Antibody replacements at the surface of an HNH endonuclease

The binder, an antibody Fv, covered a patch of a Streptomycetaceae HNH endonuclease made of short strands, loops and flanking helices. All structures and binding effects described here were predicted by computation, and none was measured.

Target: MKSHSKRREAIARGNNAAARLRRAVRKAVRGTCARCLTDYLPSAVDIDHIIPLSRGGEDVDSNVQVLCKLCHKLKTNEDFNRKPLPF

Starting binder: VH: EVQLVESGGGVVQPGRSLRLSCAASGFTFSDYAMHWVRQAPGKGLEWVAVITWFLNNKYYADSVKGRFTISRDNSKSTLYLQMNNLRAEDTAVYYCARGWSEYSYRGDGGGRYFDYWGQGTLVTVSS VL: QSVLTQPPSVSAAPGQKVTISCSGSSSNIGFFDVSWYQQLPGTAPKLLIYDNNKRPSGIPDRFSGSKSGTSATLGITGLQTGDEADYYCGTVDFLLAAWVFGGGTKLTVL

Here is the predicted structure of the unmutated complex.
Amino acid sequence: MKSHSKRREAIARGNNAAARLRRAVRKAVRGTCARCLTDYLPSAVDIDHIIPLSRGGEDVDSNVQVLCKLCHKLKTNEDFNRKPLPF
Amino acid sequence: EVQLVESGGGVVQPGRSLRLSCAASGFTFSDYAMHWVRQAPGKGLEWVAVITWFLNNKYYADSVKGRFTISRDNSKSTLYLQMNNLRAEDTAVYYCARGWSEYSYRGDGGGRYFDYWGQGTLVTVSS
Amino acid sequence: QSVLTQPPSVSAAPGQKVTISCSGSSSNIGFFDVSWYQQLPGTAPKLLIYDNNKRPSGIPDRFSGSKSGTSATLGITGLQTGDEADYYCGTVDFLLAAWVFGGGTKLTVL
């Protein structure tokens, strides 16, 4: 129930946080990787959902980060190895 | 010549606050990531925080998150560390350290180091 | 218990060679370049080696670095009494999203 309410609220605010962060990185001509703490050119970073959308994450400002290509790959492996959601 | 001079250390009681400053000279301060690194008496180095050279991207060690705030004033070439709710384990010499810049790394990696350090300022947290 | 493991101390006579190990994991040394710092008694750390094996200007070539797998090594040849210091390895750690250092190694020159 709380995730439904948050989702509707985020949609009302223009729920495209990843796109906003990508645009900010391109406008700034730099992105800092949240894991290796290093600055990169915009073409060398990805925008990542901290909690993947497939695992219940939302496209909101508190759930997006900048990762370099290496750290994005490492984080994707980390997400894939996590315990499956209960069903 | 590159110089980093820390100030603002002292003796304080637990739960109190201090603000450290690091005056930088001899380089274009705004082009560099700046760090705080601390060393408890007789102990090793512990990274505390970074503020990136571009925008206000800030990252912290888990031991200080929520209590410490790193900041900079590029017009004054000065780095700051606001330390709130100080604990005995925060007792250390605090160093200002210069990180990478646009000119010190290439591509997707490398350039991860602290090439200049200040002399440090001592913070003692005791009753 | 530092994230990176270094021996607490090493010693050798003047003119000899020592190595200082730095053992990490795949989340740090395995993926990221290592830097080394010298801390002479009563002074601030100084950059000694960066990008695993490169020396900044002013560091003599008797200091060397290497990295293999999840470990890094600092080598010092032609030991001098002025090399008595604490030595630290450092890098970033992907899981912690933080810089990490070794616990430091005290070099004594006998």

H: and L: mark the binder's heavy and light chains, and unprefixed residues belong to the target. Numbering runs sequentially along each chain, without an antibody numbering scheme. Initially, the heavy chain lay over A28–T32 and L37–Y40, while the light chain met R35, C36 and the helix carrying L70, C71 and L74. Each variant was made from, and compared with, the best design up to that point, called the parent sequence.

With H:Y103→T / L:F31→S, the target was predicted to be held more tightly. In CDR-H3, the tyrosine had made no steady contact, whereas threonine grazed R30, Y40 and L41. In CDR-L1, serine only brushed L70 and L74, where phenylalanine had packed. That ring was evidently dispensable, although neither replacement could be credited alone. Both entered the parent sequence.

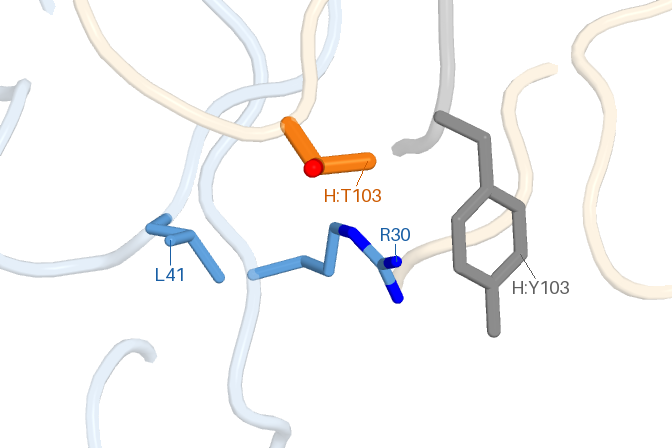
H:Y103→T near R30 and L41, with the old side chain in gray, the new one in orange and target residues in blue. Only one of the repeated predictions is pictured each time, with dashes for its possible hydrogen bonds; the discussion ignores those that don't recur across predictions.

H:T52→H / L:F32→I greatly destabilized the modeled complex, leaving no reliable pose. The CDR-H2 threonine had packed against and hydrogen-bonded to T32, and the CDR-L1 phenylalanine had covered C36, L70 and C71. Histidine may have been too bulky, or isoleucine a poor substitute for a flat ring. The pair was dropped.

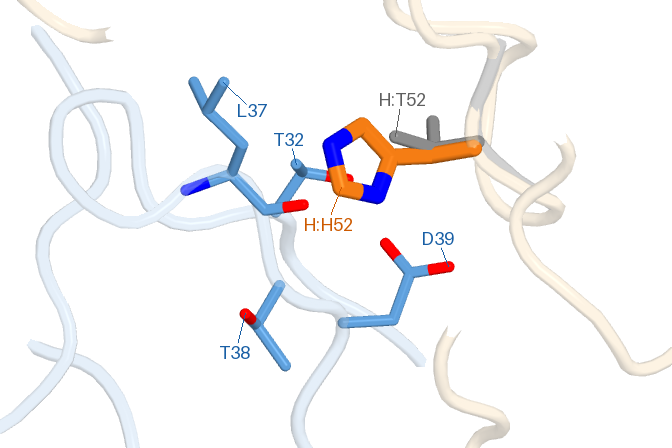
H:T52→H overlaid on the parent pose beside T32, L37, T38 and D39.

With H:E102→R, predicted binding came out far weaker, and the binder could not be placed with confidence. This CDR-H3 glutamate had no steady target contact, so lost contacts did not explain the result. Reversing its charge near R30 may have introduced repulsion. Glutamate stayed.

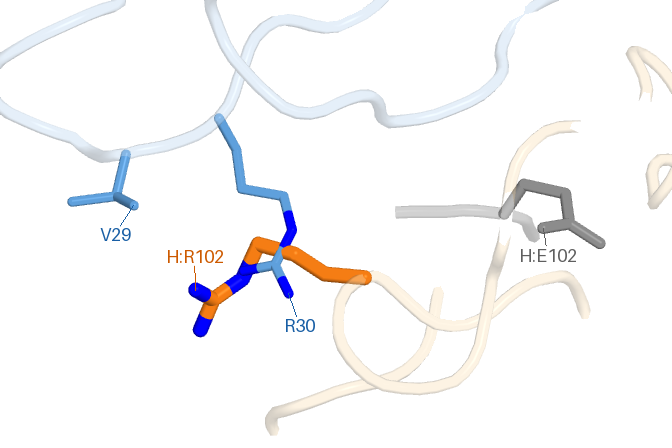
H:E102→R overlaid on the parent pose near V29 and R30.

The modeling suggested that L:V92→R / L:A97→S greatly loosened binding, with no dependable pose. These CDR-L3 residues had rested against C36 and R35, respectively. Both small nonpolar groups became polar, and the long arginine may have been hard to accommodate. Neither replacement was kept.

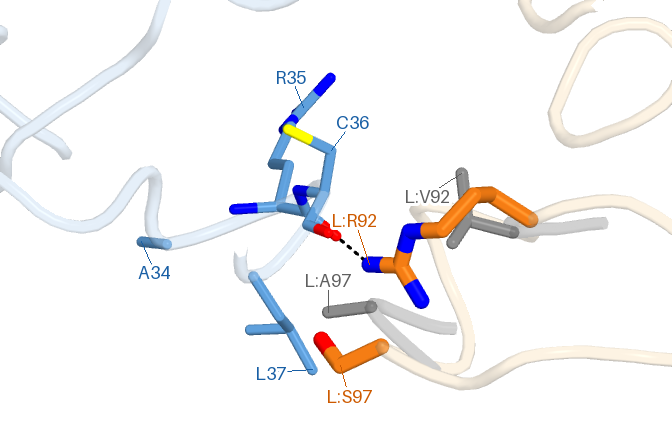
L:V92→R / L:A97→S beside A34, R35, C36 and L37.

In simulations, the H:T52→N / H:F54→W variant bound far less favorably and found no convincing pose. Threonine had engaged T32, while the CDR-H2 phenylalanine had lain against A28 and R30. Enlarging both could have crowded the loop, though their effects were not separable. The parent sequence stood.

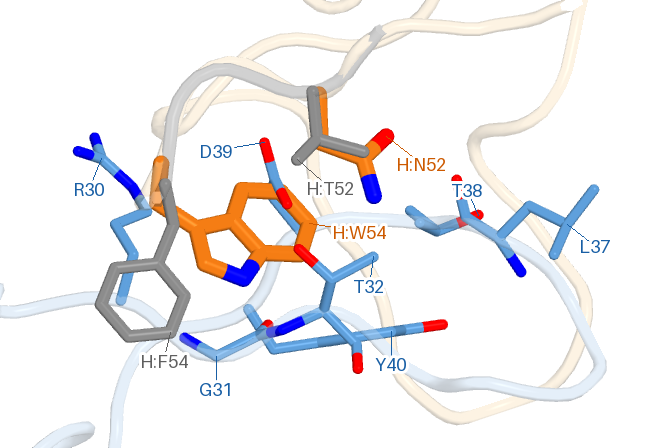
H:T52→N / H:F54→W overlaid on the parent pose near R30–T32 and L37–Y40.

With H:R112→T, the target was expected to be held more weakly. The CDR-H3 arginine had packed on C36 and hydrogen-bonded to Y40, whereas threonine bonded to T38 through both backbone and side chain. Elsewhere, H:V50 lost L37, and H:N57 and H:Y59 lost T32. Those more distant losses may have outweighed the new bonds, and arginine was retained.

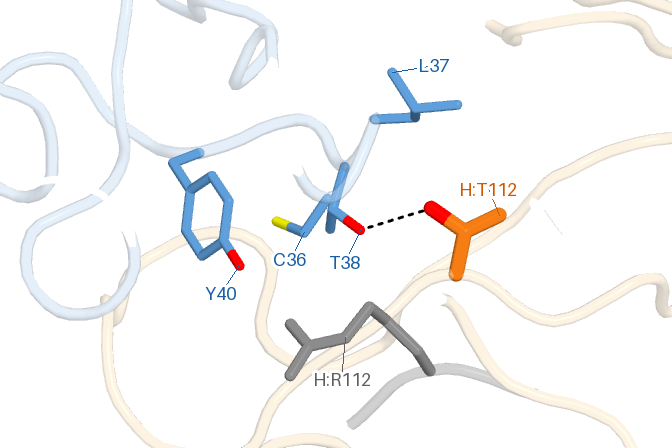
H:R112→T beside C36, L37, T38 and Y40.

H:F54→I strongly destabilized the computed complex, and no trustworthy pose emerged. Isoleucine is also hydrophobic, but its branched shape apparently could not reproduce the ring's fit against A28 and R30. Together with the earlier tryptophan variant, this suggested that shape mattered here. Phenylalanine remained.

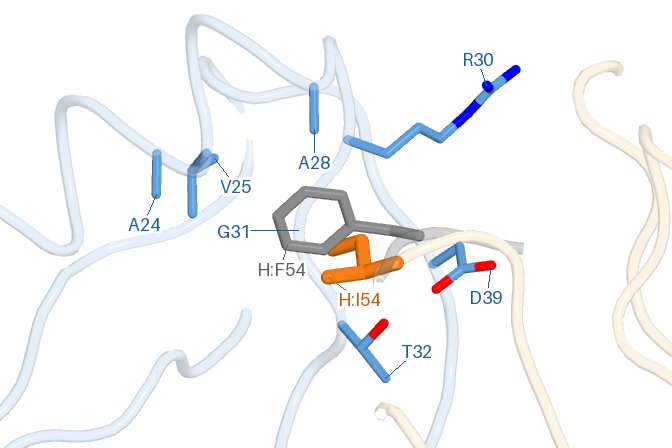
H:F54→I overlaid on the parent pose among A24, V25, A28, R30–T32 and D39.

With L:F94→P / L:A97→V, modeled binding came out stronger. In CDR-L3, proline kept the backbone hydrogen bond to R35 and the packing on R35, C71 and L74, giving up only K75. Valine, like alanine, lay against R35. Proline may have stiffened the loop, and valine offered more nonpolar surface, but neither was tested alone.

The heavy chain also adjusted. H:D31 gained a backbone hydrogen bond to R30, H:F54 exchanged R30 for L21, and H:Y105 reached L41, while H:V50 lost its packing on L37 and H:N57 its bond to T32. Both replacements were carried forward.

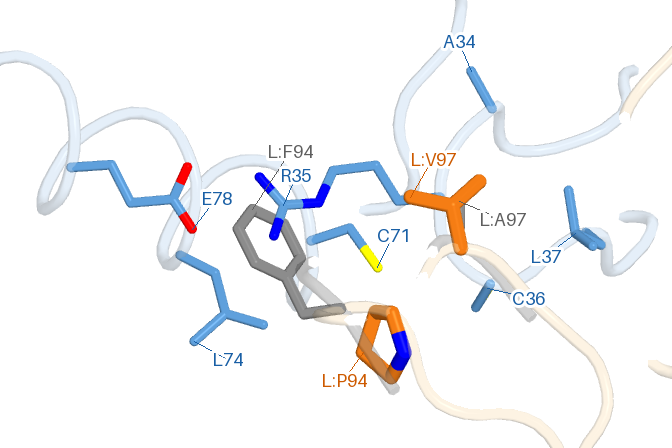
L:F94→P / L:A97→V near A34–L37, C71, L74 and E78.

The modeled complex indicated that H:W53→F / L:V92→R loosened binding. The CDR-H2 tryptophan had packed on A28, R30 and D39 and hydrogen-bonded to D39, while phenylalanine met only R30. The new arginine kept the C36 contact and bonded to T38. Meanwhile, H:R112 traded its bond to Y40 for one to the D39 backbone, and L:P94 lost L74. The pair was set aside.

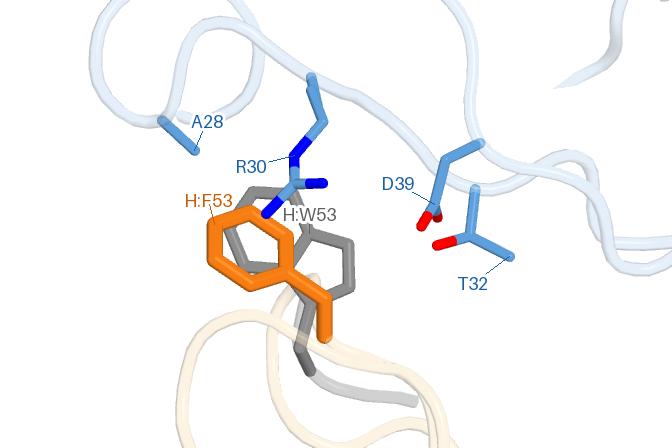
H:W53→F, from the paired variant, beside A28, R30, T32 and D39.

Simulated alone, the H:W53→F variant bound far more favorably than the parent sequence. Phenylalanine packed on both A28 and R30, though it lost the D39 contacts. H:T103 gained packing on Y40, and H:Y105 left L41. The smaller ring may have seated the binder better, making the hydrogen bond expendable. The comparison also pointed to L:V92→R as the liability in the preceding variant. H:W53→F joined the parent sequence.

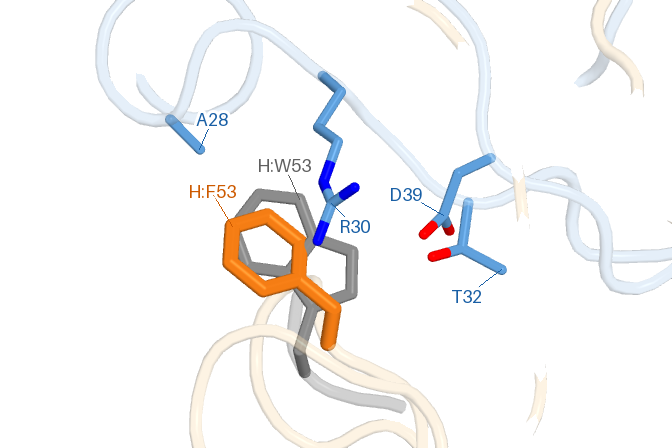
H:W53→F beside A28, R30, T32 and D39.

With H:T52→S / H:G107→A, the predicted hold on the target was much weaker. Serine bonded to D39 in place of threonine's packing on T32, and H:F53 lost A28. In CDR-H3, glycine had skimmed Y40, L41 and A44, but alanine brushed L70 instead. Either the missing threonine methyl or reduced loop flexibility could have been responsible. Both were discarded.

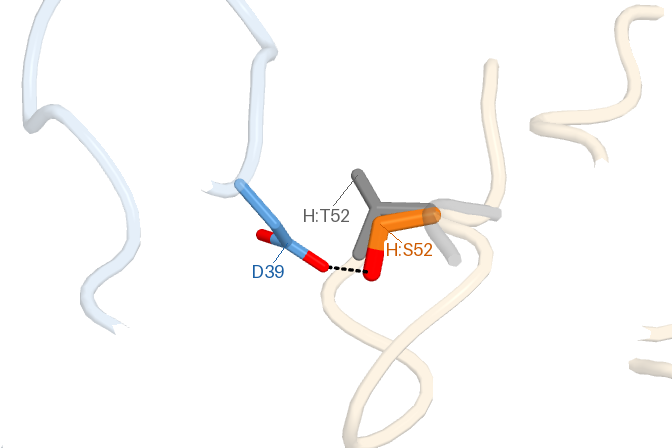
H:T52→S near D39, with the old binder overlaid on the new pose.

L:F32→S severely destabilized the predicted complex and left its pose uncertain. Phenylalanine had bridged C36 and L70, a nonpolar patch that a small hydroxyl side chain presumably could not cover. This agreed with the earlier variant containing isoleucine here, and the ring was kept.

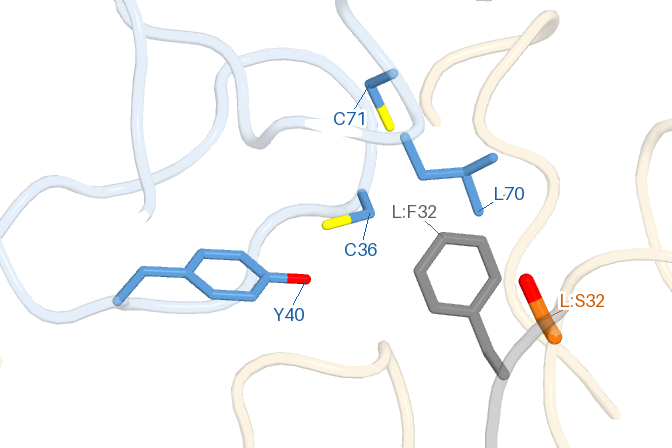
L:F32→S near C36, Y40, L70 and C71.

With H:V50→A, computed binding came out much weaker. The CDR-H2 valine had only grazed L37, and alanine made no steady contact, yet the whole pose shifted. H:T52 moved from T32 to D39, H:F53 from A28 to D39, and H:D31 lost its bond to R30. Valine probably helped position the loop, and it stayed.

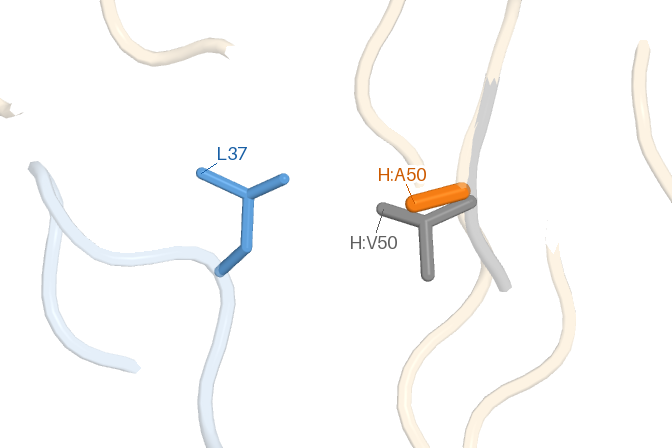
H:V50→A near L37, with the old binder overlaid on the new pose.

The model suggested that L:A98→S loosened binding. Both side chains at this CDR-L3 position made only glancing contact with R35 and L37. H:T103 lost Y40, while H:Y105 regained L41. The local contacts offered little explanation, although a hydroxyl may have been unwelcome beside leucine. Alanine was retained.

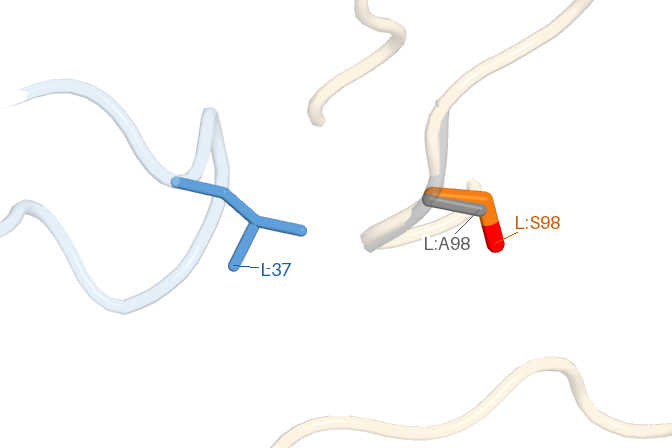
L:A98→S beside L37.

In simulations, the L:V92→R / L:D93→L variant bound much less favorably, without a credible pose. Valine had packed on C36, and the neighboring aspartate had lightly touched R35. Arginine at L:92 again accompanied a predicted loss, and removing a negative charge near R35 may have added to it. The parent sequence was unchanged.

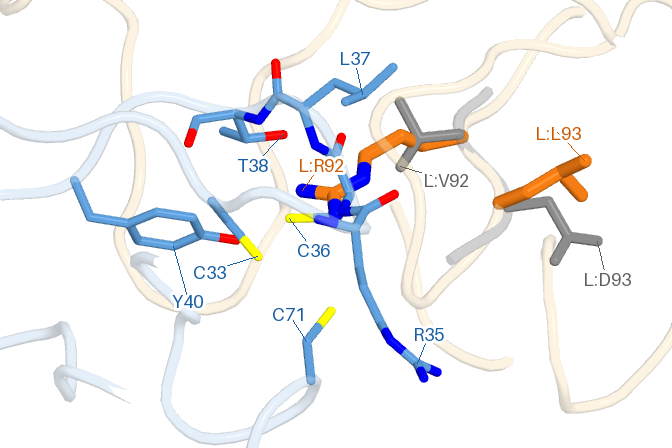
L:V92→R / L:D93→L overlaid on the parent pose near C33, R35–T38, Y40 and C71.

With H:R112→N, the target was predicted to be held about equally tightly. Arginine had packed on T38 and bonded to T38 and Y40, while asparagine bonded to T38 and the L37 backbone. Neither the positive charge nor the Y40 bond therefore seemed essential. Unlike threonine in an earlier parent sequence, asparagine cost no contacts elsewhere. With no clear gain, arginine remained.

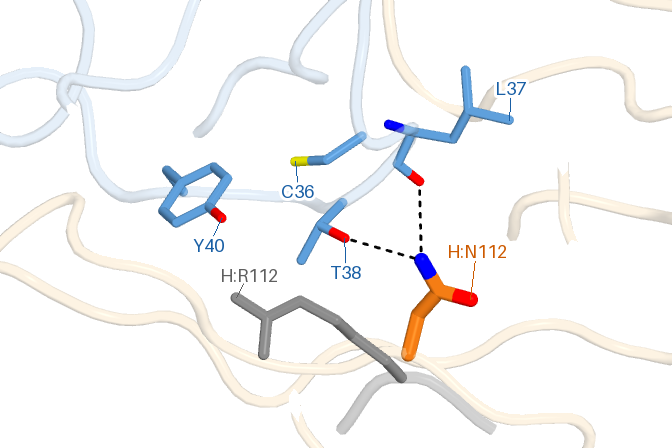
H:R112→N beside C36, L37, T38 and Y40.

The best design overall carried H:W53→F / H:Y103→T / L:F31→S / L:F94→P / L:A97→V. It was predicted to bind far better than the starting binder, with a confidently modeled interface.

Final binder: VH: EVQLVESGGGVVQPGRSLRLSCAASGFTFSDYAMHWVRQAPGKGLEWVAVITFFLNNKYYADSVKGRFTISRDNSKSTLYLQMNNLRAEDTAVYYCARGWSETSYRGDGGGRYFDYWGQGTLVTVSS VL: QSVLTQPPSVSAAPGQKVTISCSGSSSNIGSFDVSWYQQLPGTAPKLLIYDNNKRPSGIPDRFSGSKSGTSATLGITGLQTGDEADYYCGTVDPLLVAWVFGGGTKLTVL

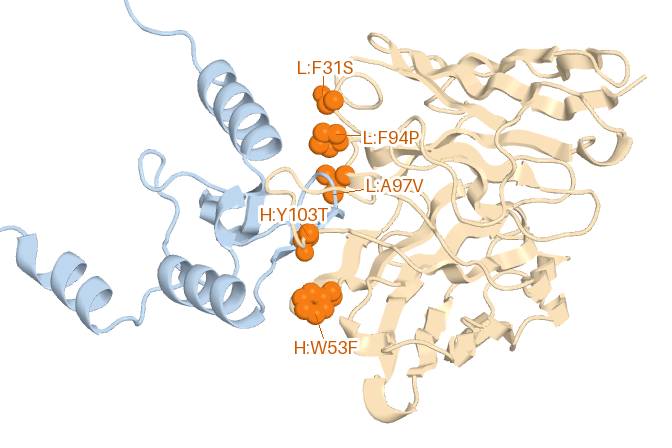
The final complex, with the target in pale blue, the binder in pale orange and the replaced side chains as orange spheres.

The predictions favored a binder with closely fitted nonpolar groups on either side of the L37–Y40 strand. On one side, they favored phenylalanine at H:53 against A28 and R30, phenylalanine at H:54 against L21, A24, V25 and A28, and threonine at H:52 on T32. On the other, they favored phenylalanine at L:32 across C36 and L70, valine at L:92 on C36, and the pairing of L:P94 and L:V97 around R35. Between these, H:W47 and H:Y59 covered L37, the compact H:T103 met D39–L41, and arginine or asparagine at H:112 hydrogen-bonded to T38.

The predictions disfavored arginine at L:92 or H:102, threonine at H:112, and loss of the rings at H:54 and L:32. They also favored preserving H:V50 and L:A98 despite their slight contacts. New hydrogen bonds did not reliably improve predicted binding, especially when packing elsewhere was lost.